# Nanobody changes against a betaproteobacterial Fic protein

The surface this nanobody covers centres on a glycine-rich loop, flanked by helices that display basic and hydrophobic side chains. It belongs to the Fic (filamentation induced by cAMP) protein of Betaproteobacteria, and the sequence used may be a single domain. All structures and binding outcomes here are computed predictions, not measurements.

Target sequence: MLAKAGFWQRWAGTPMNARQIKLLNRLLDGFAGQLTSGKWAAIAKCSSDTALRDIHELLQRGVLVKRDAGGRSTSYALASPTSGLEVP

Starting nanobody: QVQLQESGGGLVQPGGSLRLSCAASGSPISRYPMGWYRQDPGKGRELVALIDTDGEAYYAGSVKGRFTISRDNAKNTVYLEMSSLKPEDTAVYYCNAERNRYPYGYLDFWGQGTQVTVSS

Co-folded model of the target and the binder:
């Protein structure tokens, strides 16, 4: 549905750098499946440390959520839309 | 719903080259970003390369300049051209079709893997 526009409307007041905006748009457009720091670094063409800092900022602000990868590397997902029901 | 089968692995000397292929069936790969991952025994799978539906490619730092990912949507096949191979490249290589489906989660499909061994 209006998922991409709703995402940016929800997060309009959140400060983000150019790498973060680029990566979030790529995920919203369907690229990269599960997000990992390795994919972030490859797509953003940045260091592993920079990728982790970018991700951690978005985790702290609730834009990304952490997922267990079933015994694999840590992965991240875009926060689900708020439907006006539960989920703080 | 997408089934993937890798081929082209084998034993190669350091400095050598291999071309891996990933034949897909069940759905057109034109709908999916595609990737190659590799795994040593007892470790997690690590990203090697990604290619978007428009052909834009991304690489892990450890393989940049040595490996090339490509897709041939007409043949429903993805390739990994590997050159300047090192013993550190020894692993099982997996093909992957993946797509983020915000807000509905993601899809991913994996092949069974093909062994690449770079002899010392």
């Amino acid at each position: 549905m209006l998922a991409k526009a709703g995402f940016w409307q929800r997060w309009a007041g959140t400060p983000m750098n150019a790498r973060q905006i680029k990566l979030l748009n790529r995920l919203l457009d369907g690229f990269a499946g599960q997000l990992t720091s390795g994919k972030w670094a490859a797509i953003a063409k940045c260091s592993s440390d920079t990728a982790l800092r970018d991700i951690h900022e978005l985790l702290q602000r609730g834009v990304l959520v952490k997922r267990d990868a079933g015994g694999r590397s840590t992965s991240y997902a875009l926060a689900s839309p708020t439907s006006g029901l539960e989920v703080p | 719903q997408v089934q993937l089968q890798e081929s082209g692995g084998g034993l190669v000397q350091p400095g050598g080259s291999l071309r891996l292929s990933c034949a897909a069936s069940g759905s057109p790969i034109s709908r999916y970003p595609m990737g190659w991952y590799r795994q040593d025994p007892g470790k997690g799978r690590e990203l090697v390369a990604l290619i978007d539906t428009d052909g834009e490619a991304y690489y892990a730092g450890s393989v940049k300049g040595r490996f090339t990912i490509s897709r041939d949507n007409a043949k429903n096949t993805v390739y990994l051209e590997m050159s300047s191979l090192k013993p550190e490249d020894t692993a099982v290589y997996y093909c992957n079709a993946e797509r983020n489906r915000y807000p509905y989660g993601y899809l991913d499909f994996w092949g069974q893997g093909t062994q690449v061994t770079v002899s010392s």

Numbering runs sequentially along each chain, without an antibody scheme. At the start, the nanobody's CDR2 faces the target's Arg26, Phe31, Lys39 and Ile43, while CDR3 follows the loop from Gly30 to Gln34 and reaches Arg67. Every change is to the nanobody, and each trial is compared with the current lead, initially the starting design.

## Trial 1: Y58V+Y106F

In this binder, Y58V+Y106F sharply reduces predicted binding. In the lead, CDR2's Tyr58 hydrogen-bonds to the target's Arg26 and lies against Phe31, Ala42 and Ile43, while CDR3's Tyr106 hydrogen-bonds to the target's Gln34 and Arg67. Both hydroxyls go, as does one ring. The variant has no reliable pose, so neither change can be singled out.

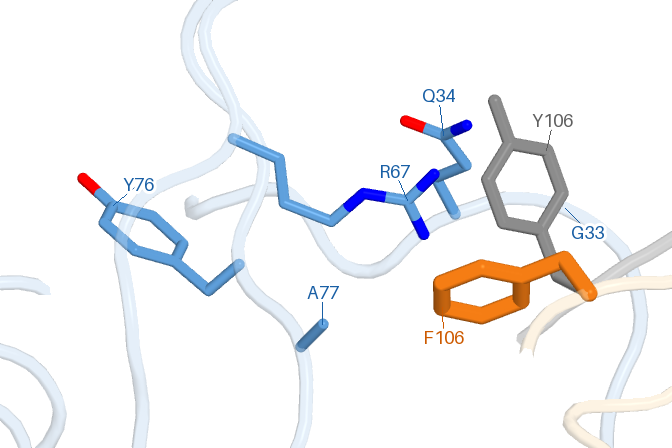
Y106F near the target's Gly33, Gln34 and Arg67, with the old side chain gray, the new one orange and target residues blue. Only one of the repeated predictions is pictured each time, with dashes for its possible hydrogen bonds; only those that persist from model to model count as bonds in the text.

## Trial 2: N100D+P103R

With N100D+P103R, predicted affinity falls steeply. In the lead's CDR3, Asn100 hydrogen-bonds to the target's backbone at Leu27 and Gly30, and Pro103 rests on the target's Pro81. Aspartate lacks asparagine's side-chain donor, and arginine removes proline's backbone constraint. Either might unsettle the loop, but the modelled complex is too uncertain to tell.

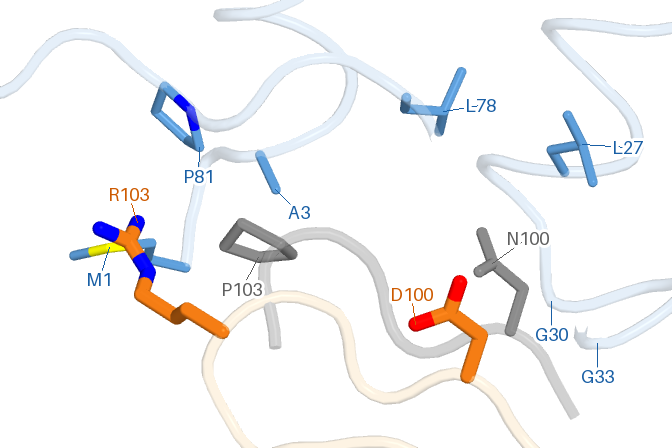
N100D+P103R, laid onto the earlier pose, near the target's Leu27, Gly30 and Pro81.

## Trial 3: E56Y+Y59W

E56Y+Y59W appears, in the model, to impair binding severely. Both positions are in CDR2. Glu56 forms a salt bridge with the target's Arg26, which tyrosine cannot keep, and Tyr59 only grazes the target's Ala42. Lost charge or tryptophan's bulk could be responsible, but no dependable pose emerges.

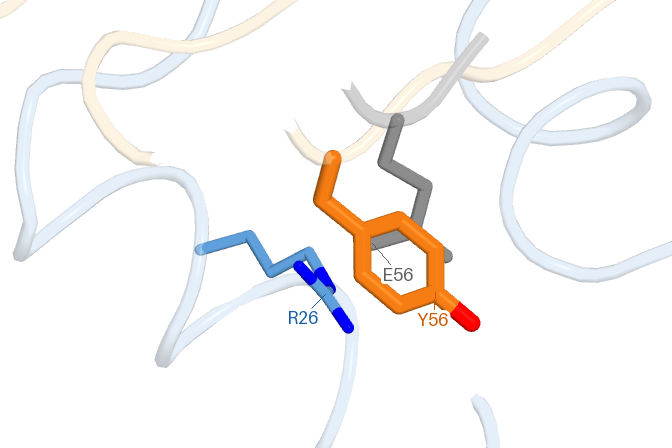
E56Y beside the target's Arg26.

## Trial 4: Y59K+Y106D

In the Y59K+Y106D variant, the predicted bond with the target is far weaker than in the current lead. Lysine adds positive charge near a basic surface, and aspartate is probably too short to reproduce Tyr106's contacts with the target's Gly33, Gln34 and Arg67. These are inferences, as the variant cannot be placed reliably.

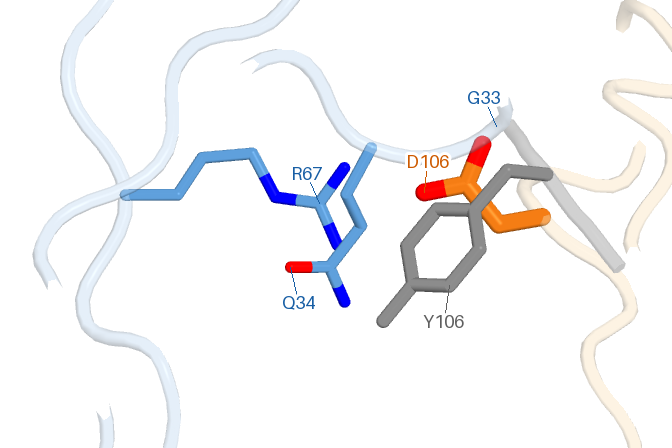
Y106D, laid onto the earlier pose, near the target's Gly33, Gln34 and Arg67.

## Trial 5: D52E+N100D

Per the model, D52E+N100D enhances recognition of the target. The pose shifts. In CDR2, Glu52 retains aspartate's contacts with the target's Arg26 and Phe31, and its longer side chain also hydrogen-bonds to the Ala32 backbone. Asp100 leaves the target's Leu27 and Gly30 for a salt bridge with Arg67.

The nanobody's Asp54 replaces Glu56 as a partner for the target's Arg26, and Tyr37 loses its hydrogen bond to the target's Lys39. N100D also featured in the poor prediction of trial 2, so its value seems to depend on context. Both changes are carried forward.

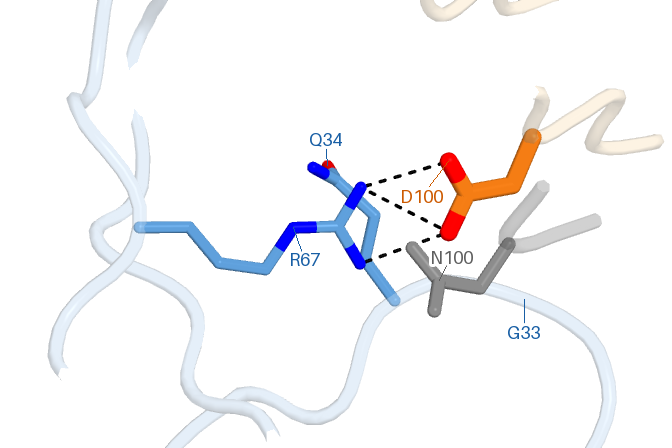
N100D near the target's Gly33, Gln34 and Arg67, with the old binder laid onto the new pose.

## Trial 6: P33A+P103R

In this binder, P33A+P103R boosts predicted binding. In CDR1, Pro33 rests on the target's Ala32, which the smaller alanine only brushes. Pro103 has no persistent partner in the shifted pose, whereas Arg103 forms a salt bridge with the target's Glu86. The nanobody's Asp100 also gains a backbone hydrogen bond to the target's Ala32.

The new charge pair is a plausible source of the gain, though it is not isolated. Both changes join the lead, which now holds the two that fared badly together in trial 2.

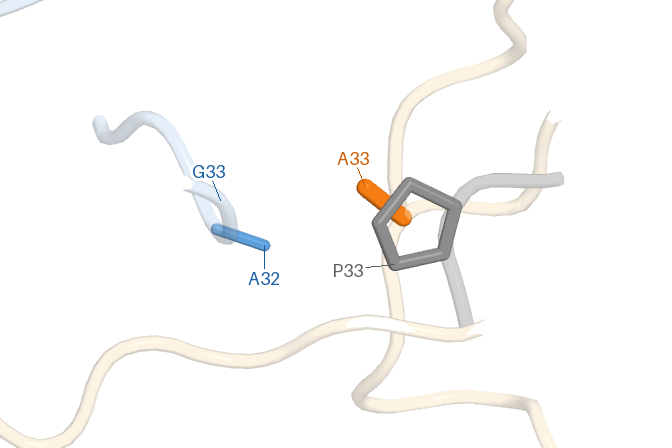
P33A beside the target's Ala32 and Gly33.

## Trial 7: L50F+E98D

With L50F+E98D, predicted affinity rises. In CDR2, Phe50 keeps leucine's contacts with the target's Phe31 and Lys39 and extends to Ile43, suggesting that the ring fills this hydrophobic patch better. In CDR3, the shorter Asp98 preserves the salt bridge to the target's Lys39 and the hydrogen bond to the Gln34 backbone, and adds one to the Gln34 side chain. The nanobody's Glu52 also gains a hydrogen bond to the target's Gly33 backbone. Both changes are kept.

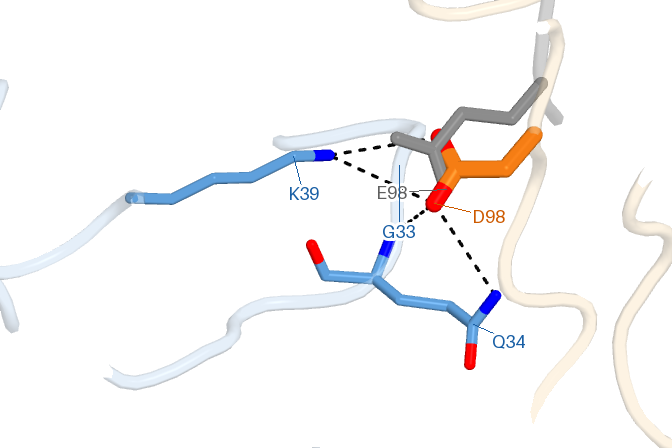
E98D with the target's Gly33, Gln34 and Lys39.

## Trial 8: T53S+Y106F

T53S+Y106F appears to have no real effect on modelled binding. Without threonine's methyl group, CDR2's Ser53 has little contact with the target's Ala32. Tyr106 now touches only the target's Gln34, and phenylalanine adds Arg67 and Asp68. The hydroxyl makes no hydrogen bond to the target in this pose, which may explain why it can go. The lead stays unchanged.

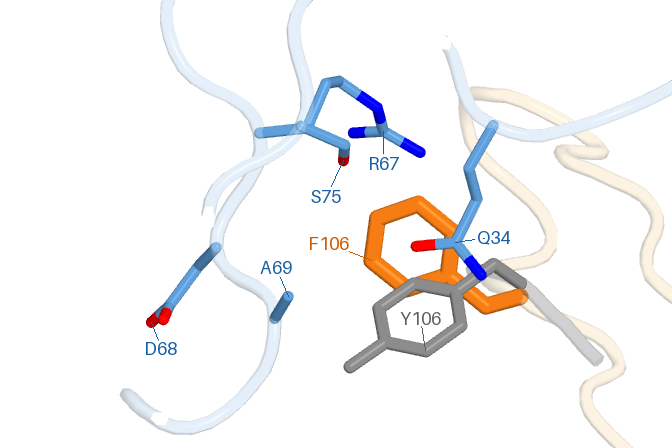
Y106F near the target's Gln34, Arg67 and Asp68.

## Trial 9: E52D+Y102R

In the E52D+Y102R variant, the predicted bond is weaker than in the current lead. Asp52 forms a salt bridge with the target's Arg26, which the lead's Glu52 now simply lies against, but loses the hydrogen bond to Gly33. In CDR3, Arg102 keeps the backbone hydrogen bond to the target's Arg67 and the contact with Glu86, but gives up tyrosine's packing against Ala77, Pro81 and Leu85. This trial alone cannot separate the two losses.

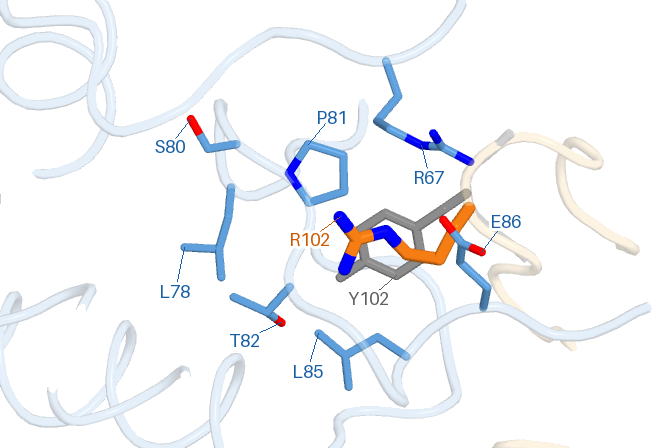
Y102R near the target's Arg67, Pro81, Leu85 and Glu86.

## Trial 10: F50L+E52D

Per the model, F50L+E52D greatly impairs recognition of the target. Both positions revert to their starting residues. Leu50 no longer reaches the target's Ile43, and Asp52 again pairs with Arg26 while losing Gly33. Shortening these CDR2 neighbours together probably loosens the hold on both helix and loop, and the salt bridge does not make up for it.

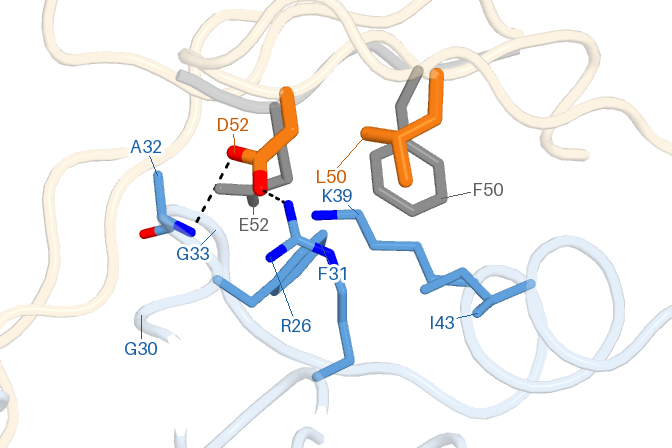
F50L+E52D with the target's Arg26, Phe31, Gly33 and Ile43.

## Trial 11: Y58R+Y102S

In this binder, Y58R+Y102S reduces predicted binding drastically. The lead's Tyr58 hydrogen-bonds to the target's Arg26 and rests on Ile43, so arginine here would bring like charges together. Serine at 102 removes the ring that covers the target's Ala77, Pro81 and Leu85. With no trustworthy pose, repulsion and lost packing remain only possibilities.

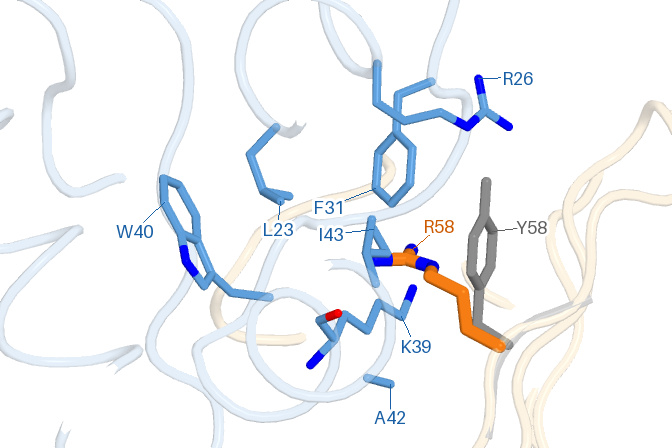
Y58R, laid onto the earlier pose, near the target's Arg26, Phe31 and Ile43.

## Trial 12: F50L+D100N

With F50L+D100N, predicted affinity falls. Leu50 again misses the target's Ile43. Asn100 keeps the backbone hydrogen bond to the target's Ala32 but loses the Gln34 contact and, being neutral, the Arg67 salt bridge. New salt bridges from the nanobody's Glu52 and Asp108 to the target's Arg26 and Arg72, respectively, do not compensate.

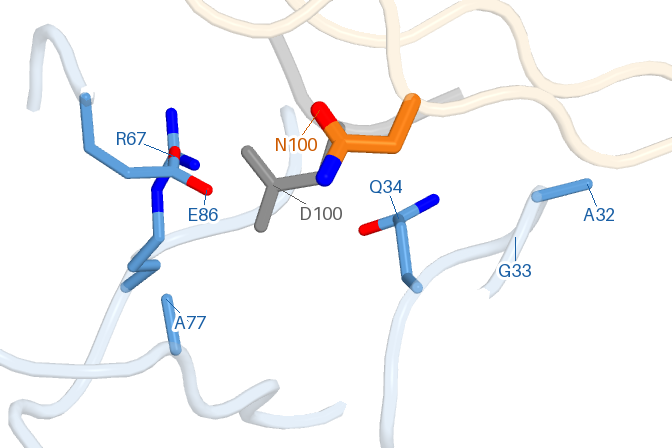
D100N near the target's Ala32, Gln34 and Arg67.

## Trial 13: Y102V+Y106L

Y102V+Y106L appears to leave modelled binding about the same. Val102 retains the backbone hydrogen bond to the target's Arg67 and touches Glu86, but no longer Ala77, Pro81 or Leu85. Leu106 meets the target's Gln34 much as tyrosine does. Neither ring seems essential here, and the lead is retained.

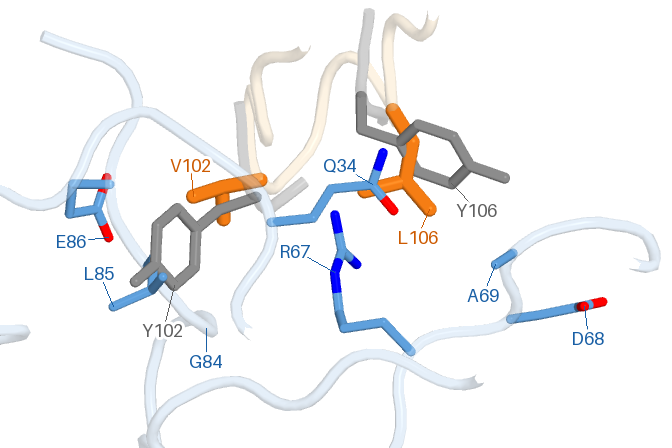
Y102V+Y106L near the target's Gln34, Arg67, Leu85 and Glu86.

## Trial 14: F50V+R103G

In the F50V+R103G variant, the predicted bond is weaker than in the current lead. Val50 touches the target's Lys39 but reaches neither Phe31 nor Ile43. Gly103 has no side chain to pair with the target's Glu86, and the nanobody's Tyr102 and Tyr104 lose touch with that residue too. Either the emptier patch or a looser CDR3 could account for the drop.

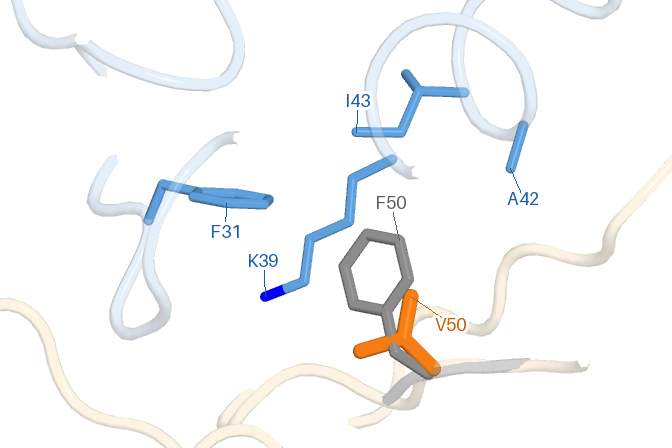
F50V facing the target's Phe31, Lys39 and Ile43.

## Trial 15: Y58E+D100G

Per the model, Y58E+D100G strongly impairs recognition of the target. Glu58 still touches the target's Ile43 and forms a salt bridge with Arg26, but the nanobody's Asp54 loses its own, so one charge pair merely replaces another. Gly100 gives up both the salt bridge to the target's Arg67 and the backbone bond to Ala32. The nanobody's Arg101 ends up near that same arginine, probably an unfavourable pairing.

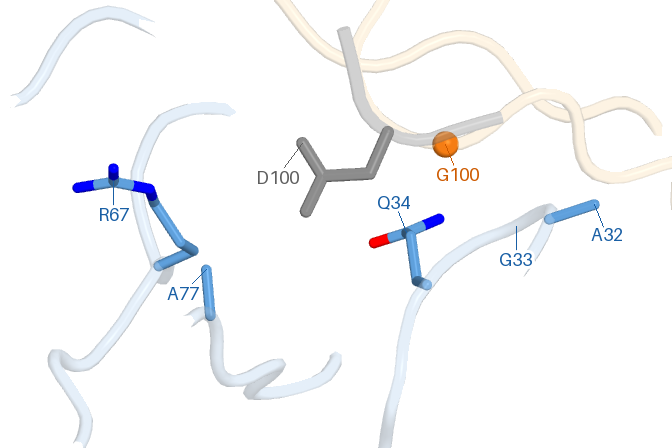
D100G near the target's Ala32, Gln34 and Arg67.

## Trial 16: E52T+Y106F

In this binder, E52T+Y106F reduces predicted binding. Thr52 hydrogen-bonds to the target's Arg26 and touches Phe31, but makes neither backbone bond to Ala32 or Gly33. Phe106 spreads from the target's Gln34 onto Arg67, Asp68 and Ala69. Since Y106F is tolerated in trial 8, the short side chain at 52 is the likelier cause.

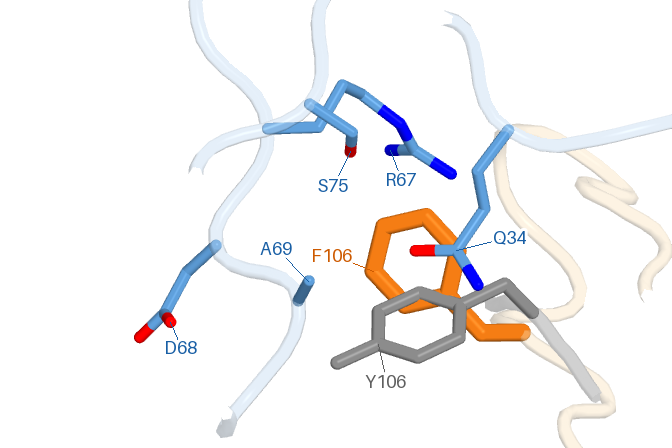
Y106F near the target's Gln34, Arg67, Asp68 and Ala69.

## Trial 17: R31Y+D54E

With R31Y+D54E, predicted affinity falls. CDR1's Arg31 only skims the target's Ala32, and tyrosine finds no lasting contact. CDR2's Glu54 keeps aspartate's charge but loses the salt bridge to the target's Arg26, while the nanobody's Glu52 loses its bond to the target's Gly33. Side-chain length may matter as much as charge at 54.

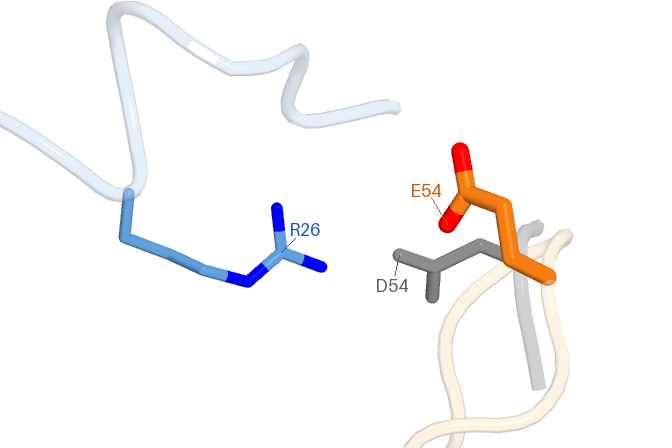
D54E beside the target's Arg26.

## Trial 18: R99W+D100Q

R99W+D100Q appears to impair modelled binding. In CDR3, Trp99 abandons arginine's contact with the target's Val87, and the nanobody's Arg101 also lets go of Val87 and Pro88. Gln100 keeps the backbone bond to the target's Ala32 but offers Arg67 a neutral hydrogen bond in place of a salt bridge. Both losses may contribute.

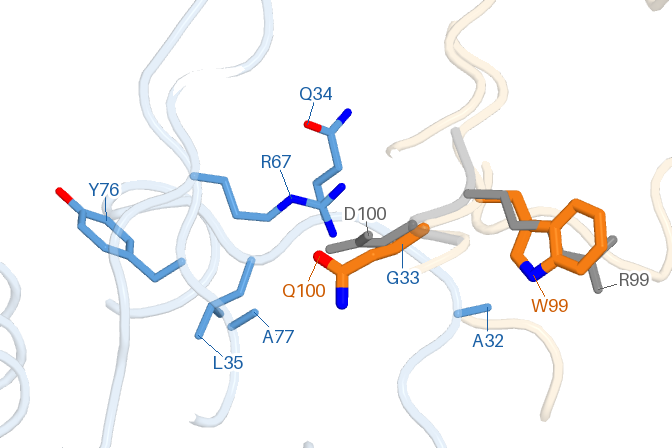
R99W+D100Q near the target's Ala32, Gln34 and Arg67.

## Trial 19: Y102R+Y106K

In the Y102R+Y106K variant, the predicted bond is about as strong as in the current lead, which stays in place. Arg102 again keeps the target's Arg67 and Glu86 while losing the hydrophobic contacts. Lys106 adds hydrogen bonds to the target's Gln34, Ser75 and Arg67 backbone. Unless these mask a cost of Y102R, the result points to E52D as the liability in trial 9.

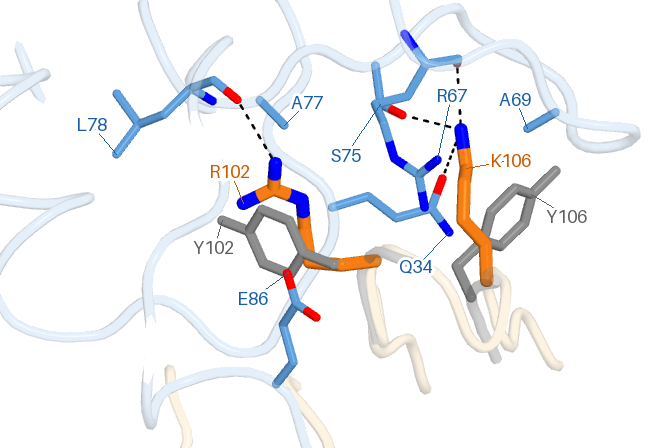
Y102R+Y106K near the target's Gln34, Arg67, Ser75 and Glu86.

## The final design

The best design is the lead from trial 7, carrying P33A+L50F+D52E+E98D+N100D+P103R. It is predicted to bind far better than the starting nanobody, with a confidently modelled interface.

Final nanobody: QVQLQESGGGLVQPGGSLRLSCAASGSPISRYAMGWYRQDPGKGRELVAFIETDGEAYYAGSVKGRFTISRDNAKNTVYLEMSSLKPEDTAVYYCNADRDRYRYGYLDFWGQGTQVTVSS

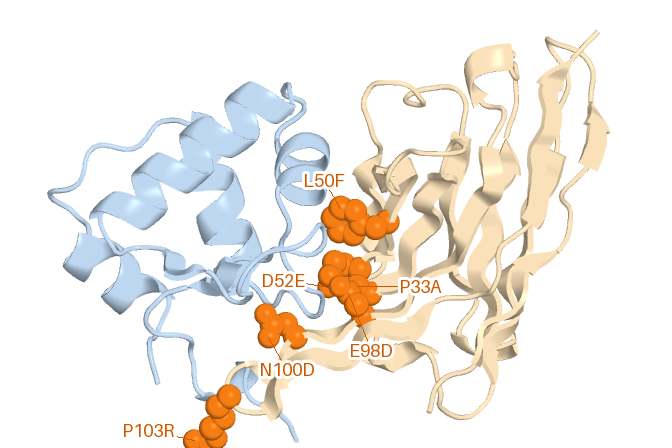
The final complex, with the target pale blue, the binder pale orange and the side chains that differ from the start as orange spheres.

## What this target wants from a binder

Every trial pairs two changes, so these preferences are inferred. In CDR2, the predictions favour a large hydrophobic residue at 50, with Phe spanning the target's Phe31, Lys39 and Ile43. They favour Glu at 52, long enough to reach the backbone of the target's Ala32 and Gly33, and Asp54 and Tyr58 as partners for the target's Arg26.

In CDR3, they favour complementary charges: Asp98 for the target's Lys39, Asp100 for its Arg67 and Arg103 for its Glu86. Positions 102 and 106 are more permissive in the final pose, where the hydrogen bond from 102 uses its backbone.

The changes to avoid are smaller side chains at 50 or 52, a neutral residue at 100 and replacement of Tyr58, which always accompanies a large predicted loss. An added salt bridge is no guarantee of better predicted binding, and a change that suits one pose may not suit another.